# Fitting an antibody to the surface of HypC

The antibody Fv studied here covers a largely nonpolar patch of strands and loops, along with the N-terminus and part of a helix, on hydrogenase maturation factor HypC from Rhizobium leguminosarum bv. viciae.

Target: MCLAIPVQVKELLPDNMAKVTLDGVSKIVSTALVDDVKVGDYVVLHVGYALAKIDPEEAERTLALIRERAMGDAA

Starting design: VH: EVQLVQSGAEVKKPGSSVKVSCKASGGTSSHYYDSWVRQAPGQGLEWMGGIIPIIGTTNYAQKFQGRVTITADESTSTAYMELSSLRSEDTAVYYCAREDIKGLSAFIWGQGTLVTVSS VL: NFMLTQPHSVSESPGKTVTISCTRSSGISLLFYYYWYQQRPGSAPTTVIYRVDERASGVPDRFSGSIDSSSNSASLTISGLKTEDEADYYCQSYDDIEALSVFGGGTKLTVL

Computed backbone of the complex, before any changes:
Amino acid sequence: MCLAIPVQVKELLPDNMAKVTLDGVSKIVSTALVDDVKVGDYVVLHVGYALAKIDPEEAERTLALIRERAMGDAA
Amino acid sequence: EVQLVQSGAEVKKPGSSVKVSCKASGGTSSHYYDSWVRQAPGQGLEWMGGIIPIIGTTNYAQKFQGRVTITADESTSTAYMELSSLRSEDTAVYYCAREDIKGLSAFIWGQGTLVTVSS
Amino acid sequence: NFMLTQPHSVSESPGKTVTISCTRSSGISLLFYYYWYQQRPGSAPTTVIYRVDERASGVPDRFSGSIDSSSNSASLTISGLKTEDEADYYCQSYDDIEALSVFGGGTKLTVL
């Protein structure tokens, strides 16, 4: 099972789109496949589509894993 | 169930452009990511770029940035890839490929279009 | 962004099992989808595995896909090898945020 990289919704846009961010980098993605997306939600992305909302605690665990690997490589 | 049919082979001179079409039939989803991939004789697969057809967002490999343009016409279910300033090393088979993001159906390939660039 | 590295060739006898690796140069393989394509000489590629471990329609269940987190790789496994499996195999993955795609260099499978 793929965990995917979570991103956070910062702004809802017309036509089932949203601005999302990860580590300060923003992207505009389609939300057409996910119901009831709200600002602050975490979603997982695939090639410009949000596939699913993810529980914030799960999202933060995945982000912590990513950051731990980056920190470990630097140390 | 989805099928991708590409336009026919082309012979081009250096410095010209080529536009290859890819028509989709079948399928009921509208949530796709369409890619263009080429293969020079005896070589591996090389991704050129992709498009989200329903919103028109395109992404290009850096190697092709500035020379490739990918478009989609939803009314005819057809995508296009145009490569300009052709060189002999652009001789390759050009494929379109489609992933259905919602339906989780098969990732499918077109039959390929041979483009030969020669003097 | 990243590279996918495959062995140039693998060979094995009919009835045996092979595994073709696809090693990711950066990032954590568990976070990404992987795709596997089969290409016979003179033909277009066809999809064998999509989204890590899903078989495309018509693909026998002796084909399977997986991720090995310890080696940061994805793998295609073919059991019960048949001579018809002789082909080139490519792995592919995306940068899902930038929506860019990367293909591995391909692996020639010989069935002796």

Numbering runs sequentially along each chain. Binder residues are marked VH or VL, and unmarked residues belong to the target. All structures and binding outcomes here are computed, not measured. Each mutant is built from and compared with the reference, the best design so far.

## Mutant 1

Q: Suppose we change VH Ile52 to Val, VH Ile101 to Leu and VL Tyr94 to Gln. The first touches Gly48 and Tyr49; the second Leu33, His46, Val47 and Tyr49; the third His46 and Val47. What happens to binding?

A: It is predicted to weaken. VH Val52 keeps only Tyr49, VH Leu101 keeps Val47 and Tyr49, and VL Gln94 merely grazes its partners. Thinner packing is a plausible cause, though no substitution is isolated.

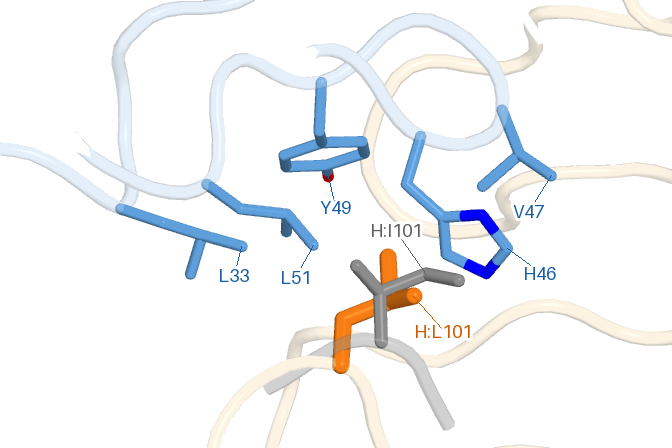
VH Ile101 (gray) to Leu (orange), with target Leu33, His46, Val47, Tyr49 and Leu51 in blue. In every panel, a dashed line is a polar contact in that particular model; only those that persist from model to model count as bonds in the text.

## Mutant 2

Q: Is the binder improved by VH His31 to Ile with VL Phe32 to Leu? The histidine rests against Leu33 and Tyr49, the phenylalanine against Ile5.

A: It appears not; predicted binding worsens greatly. The binder cannot be placed reliably, so no new contacts are available to explain the loss.

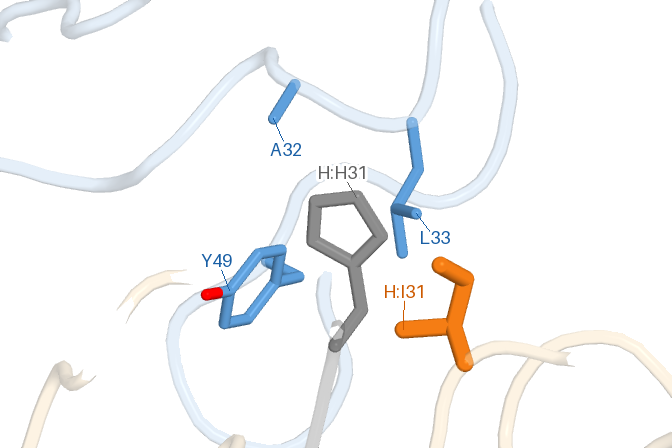
VH His31 to Ile, with target Ala32, Leu33 and Tyr49.

## Mutant 3

Q: Would VH Ile54 to Ser, at a position that just brushes Tyr49, disrupt binding?

A: No, modelled binding looks undisturbed. Serine also skims Tyr49, suggesting that the larger side chain contributes little.

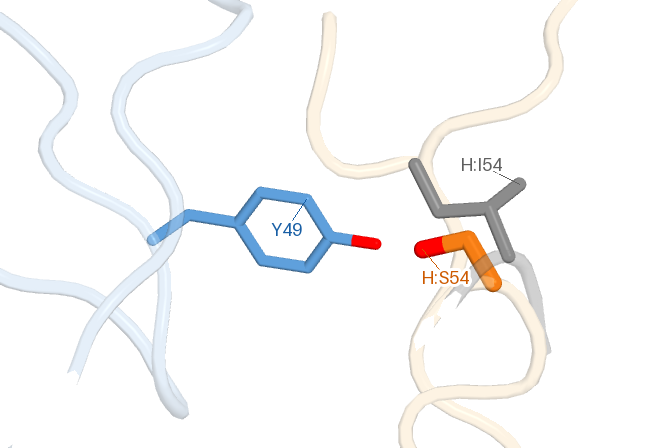
VH Ile54 to Ser, with target Tyr49.

## Mutant 4

Q: Suppose we introduce VH Tyr33 to Ile and VL Glu98 to Ile. The tyrosine contacts Val47, and the glutamate forms a salt bridge with Lys27. How does binding respond?

A: It is expected to weaken. VH Ile33 still meets Val47, but VL Ile98 has no lasting contact. Losing the charge pair, the ring or both may be responsible.

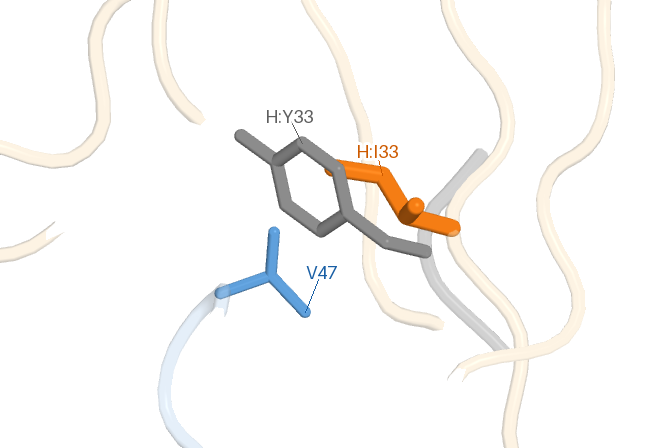
VH Tyr33 to Ile, with target Val47.

## Mutant 5

Q: Is the binder improved by VH Ile55 to Leu and VL Ile97 to Trp? These isoleucines lie against Met17 and Lys27, respectively.

A: It appears so; predicted binding improves, and both substitutions enter the reference. VH Leu55 stays on Met17. VL Trp97 spreads across Val7, Val20, Thr21, Leu22, Val25, Ser26, Lys27 and Leu45, with a backbone hydrogen bond to Lys27. Its broad ring probably helps by burying nonpolar strand surface, although it is not tested alone.

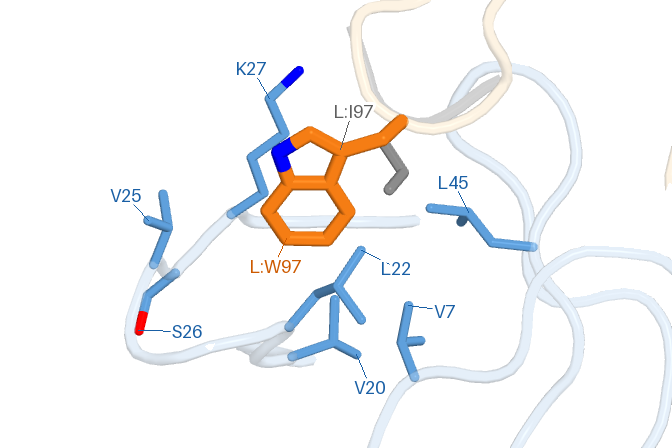
VL Ile97 to Trp, with target Val7, Val20, Leu22, Val25, Lys27 and Leu45.

## Mutant 6

Q: Would VH Tyr32 to Ile disrupt binding? The tyrosine makes a backbone hydrogen bond to Tyr49.

A: Probably, though the prediction is uncertain. The bond survives, as it needs no particular side chain. VL Leu31 loses Ile5 elsewhere, but the local contacts offer no explanation.

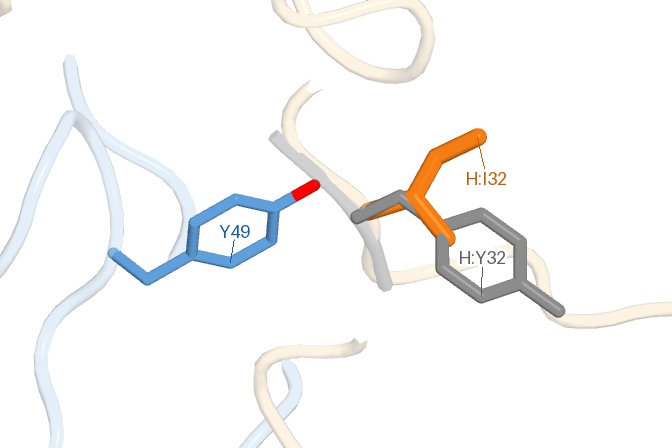
VH Tyr32 to Ile, with target Tyr49.

## Mutant 7

Q: Suppose we change VH Lys102 to Gly and VL Leu30 to Phe. The lysine touches Leu33, while the leucine touches Leu3 and hydrogen-bonds to it backbone to backbone. What follows?

A: Little change is predicted. VH Gly102 hardly reaches Leu33, so that contact seems dispensable here. VL Phe30 preserves both interactions with Leu3.

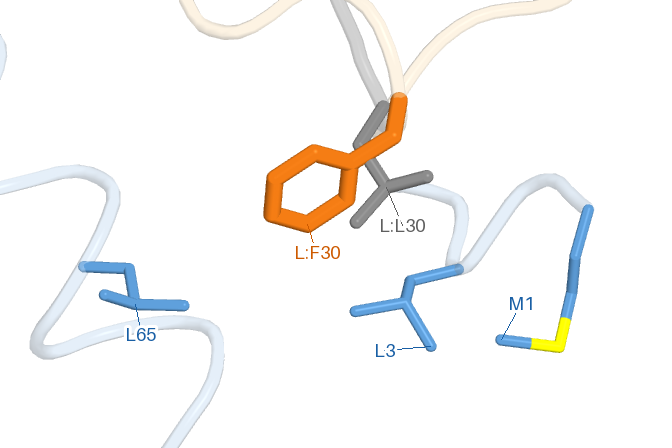
VL Leu30 to Phe, with target Met1, Leu3 and Leu65.

## Mutant 8

Q: Is the binder improved by VL Leu30 to Lys and VL Ala99 to Asp, replacing residues that contact Leu3 and Val47, respectively?

A: It appears not; computed binding is about the same. VL Lys30 keeps the backbone bond and packing with Leu3, presumably using its hydrocarbon stem. VL Asp99 trades Val47 for a salt bridge with Lys27, perhaps an even exchange.

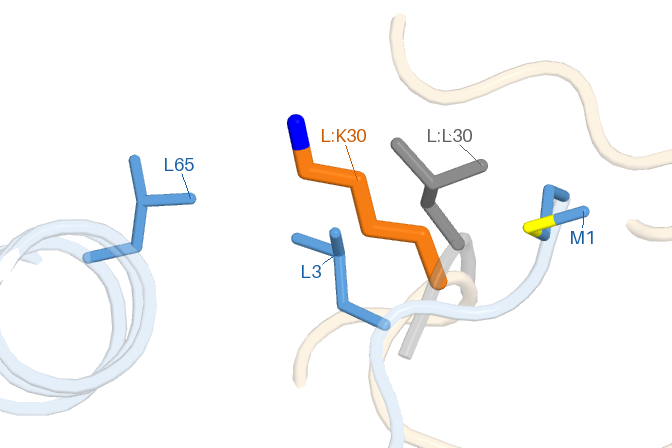
VL Leu30 to Lys, with target Met1, Leu3 and Leu65.

## Mutant 9

Q: Would VH Ile101 to Leu with VL Phe32 to Tyr disrupt binding? The isoleucine now touches Leu33 and Tyr49, the phenylalanine Ile5.

A: No, predicted binding holds steady. VH Leu101 meets Val47 and Tyr49, and VL Tyr32 stays against Ile5. Both substitutions largely conserve size and character, which likely explains the tolerance.

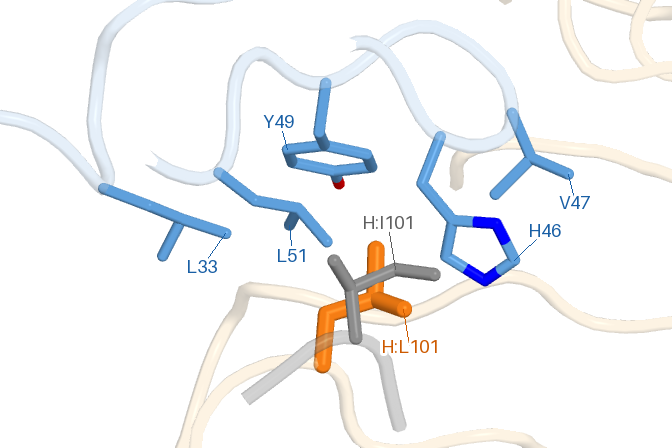
VH Ile101 to Leu, with target Leu33, His46, Val47, Tyr49 and Leu51.

## Mutant 10

Q: Suppose we change only VH Tyr33 to Arg, replacing a ring that sits against Val47. What happens to binding?

A: It is predicted to improve, and the arginine joins the reference. It still contacts Val47, which VH Ile52 and VH Ile101 now reach too, although two hydrogen bonds disappear elsewhere. No salt bridge appears; the flexible side chain may instead let its neighbours settle closer.

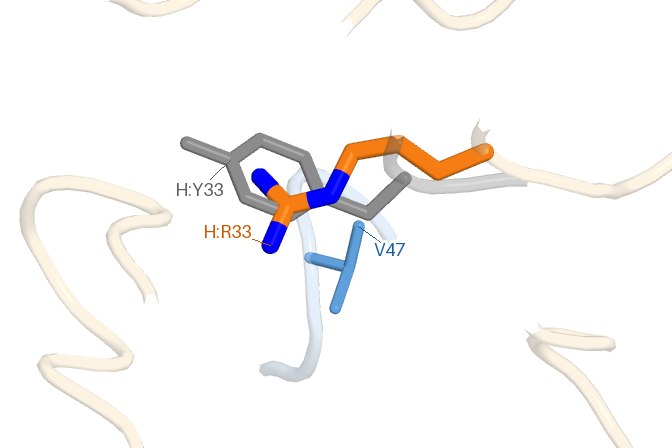
VH Tyr33 to Arg, with target Val47.

## Mutant 11

Q: Is the binder improved by VH Ile54 to Ser and VL Leu30 to Phe? The isoleucine grazes Tyr49, and the leucine now holds Leu3 only through its backbone.

A: It appears not; modelled binding scarcely moves. VH Ser54 hydrogen-bonds to Tyr49, and VL Phe30 adds packing against Leu3 and Leu65. Extra contacts evidently need not bring a gain.

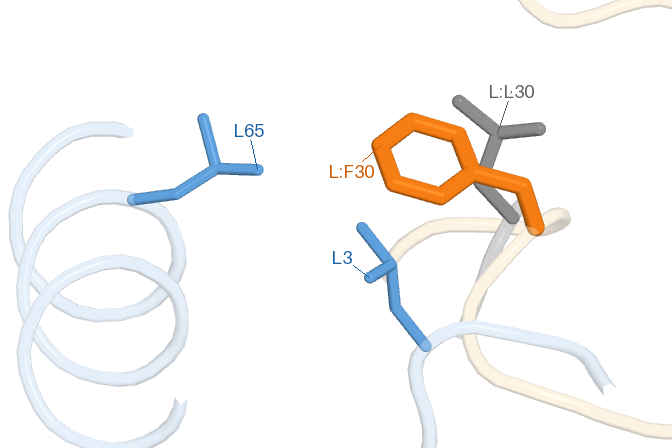
VL Leu30 to Phe, with target Leu3 and Leu65.

## Mutant 12

Q: Would VL Ile28 to Val and VL Glu98 to Asp disrupt binding? The isoleucine leans on Leu65 and Arg69 in the helix, while the glutamate now only skims Lys27.

A: No, predicted binding looks undisturbed. VL Val28 keeps Arg69 alone, and VL Asp98 forms a salt bridge with Lys27. The effects may be small or may cancel.

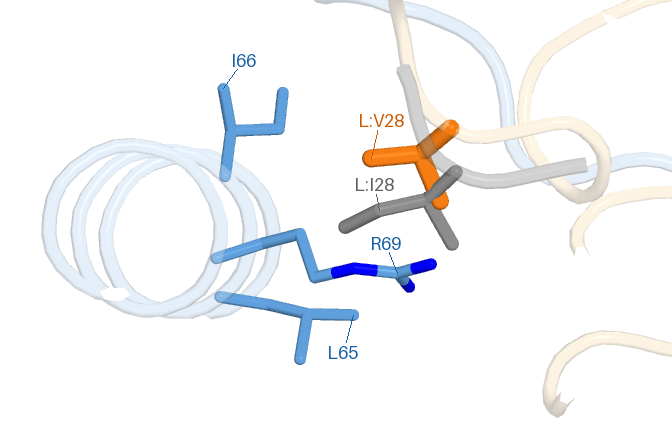
VL Ile28 to Val, with target Leu65, Ile66 and Arg69.

## Mutant 13

Q: Suppose we introduce VL Tyr33 to Gly and VL Tyr94 to Gln. The first ring covers Cys2, the second His46 and Val47. How does binding fare?

A: It is expected to weaken. VL Gly33 makes no stable contact, and VL Gln94 hardly reaches its partners. Lost aromatic packing is the likely reason, echoing mutant 1, though neither ring's share is known.

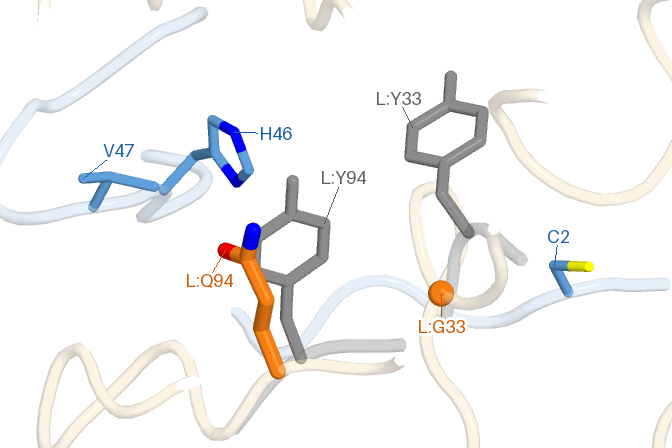
VL Tyr94 to Gln and VL Tyr33 to Gly, with target Cys2, His46 and Val47.

## Mutant 14

Q: Is the current reference improved by VH Ile54 to Ser alone, where isoleucine still just brushes Tyr49?

A: It appears not; the prediction is essentially unchanged. Serine gains a hydrogen bond to Tyr49, which may merely replace one with water.

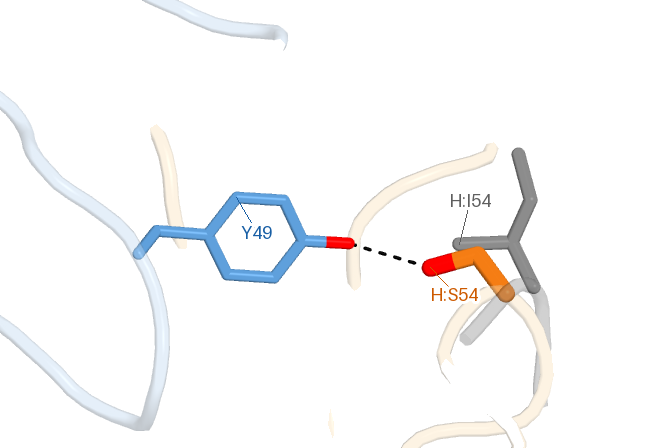
VH Ile54 to Ser, with target Tyr49.

## Mutant 15

Q: Would combining VH Ile54 to Ser, VH Lys102 to Gly and VL Leu30 to Phe disrupt binding? The old residues respectively graze Tyr49, touch Leu33 and bond to the Leu3 backbone.

A: Yes, computed binding weakens. VH Ser54 and VL Phe30 behave as in mutant 11, but VH Gly102 nearly leaves Leu33, VH Leu104 loses His46 and Leu51, and VH Ile52 loses Tyr49. Substitutions tolerated in other settings may together shift the CDR-H3 loop.

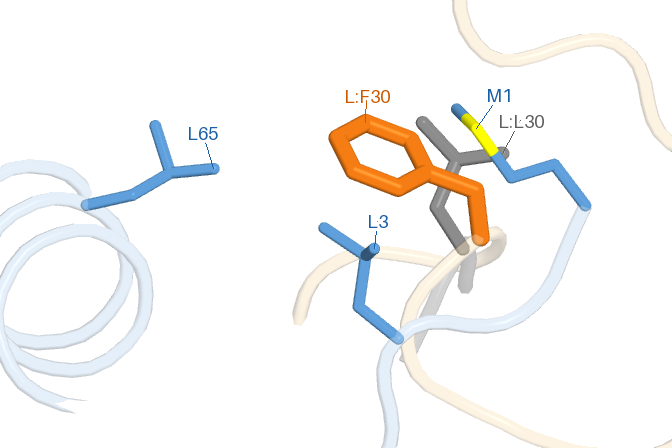
VL Leu30 to Phe, with target Met1, Leu3 and Leu65.

## Mutant 16

Q: Suppose we combine VH Lys102 to Gly, VH Gly103 to Glu and VL Leu30 to Phe. The lysine touches Leu33, the original glycine has no stable partner, and the leucine bonds to the Leu3 backbone. What happens?

A: Binding is predicted to improve, and all three enter the reference. VL Phe30 adds packing against Leu3 and Leu65, VH Gly102 brushes Leu33 and Leu51, and VH Glu103 finds no lasting contact. Comparison with mutants 7 and 15 hints that the glutamate matters, but it is not isolated and its contacts give no reason.

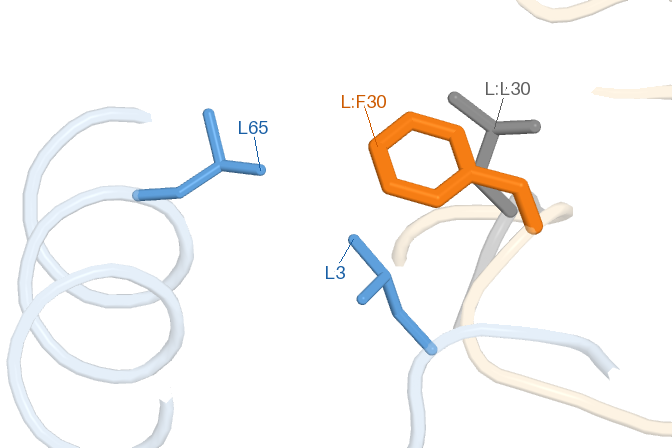
VL Leu30 to Phe, with target Leu3 and Leu65.

## What HypC wants from a binder

Mutant 16 is the best overall, with a confidently modelled interface and far better predicted binding than the start. It carries VH Arg33, VH Leu55, VH Gly102, VH Glu103, VL Phe30 and VL Trp97.

Final design: VH: EVQLVQSGAEVKKPGSSVKVSCKASGGTSSHYRDSWVRQAPGQGLEWMGGIIPILGTTNYAQKFQGRVTITADESTSTAYMELSSLRSEDTAVYYCAREDIGELSAFIWGQGTLVTVSS VL: NFMLTQPHSVSESPGKTVTISCTRSSGISFLFYYYWYQQRPGSAPTTVIYRVDERASGVPDRFSGSIDSSSNSASLTISGLKTEDEADYYCQSYDDWEALSVFGGGTKLTVL

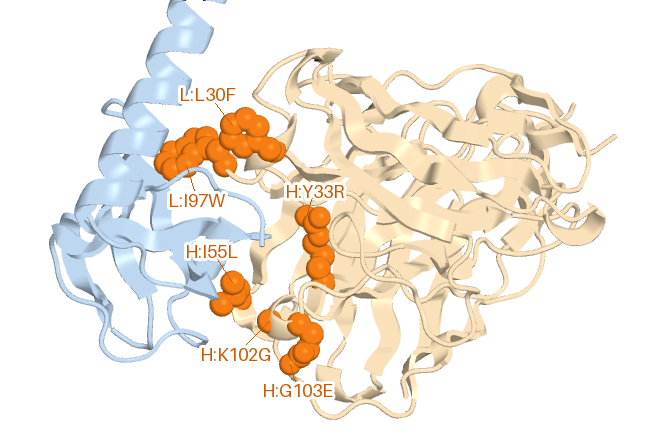
The final complex, with the target pale blue, the binder pale orange and side chains that differ from the start as orange spheres.

The predictions favor broad nonpolar coverage: tryptophan at VL 97 across the strands, tyrosine at VL 94 against His46 and Val47, and aliphatic side chains at VH 52 and VH 101 around Val47 and Tyr49. At VH 33, they prefer arginine to tyrosine.

Along the target's N-terminus, they favor keeping the backbone bond from VL 30 to Leu3, which leucine, phenylalanine and lysine all support, and rings at VL 32 and VL 33. Extra polar bonds to Tyr49 or Lys27 bring no clear predicted benefit.

They disfavor stripping the rings from VL 33 and VL 94 together, placing isoleucine at both VH 33 and VL 98 and, above all, pairing VH His31 to Ile with VL Phe32 to Leu.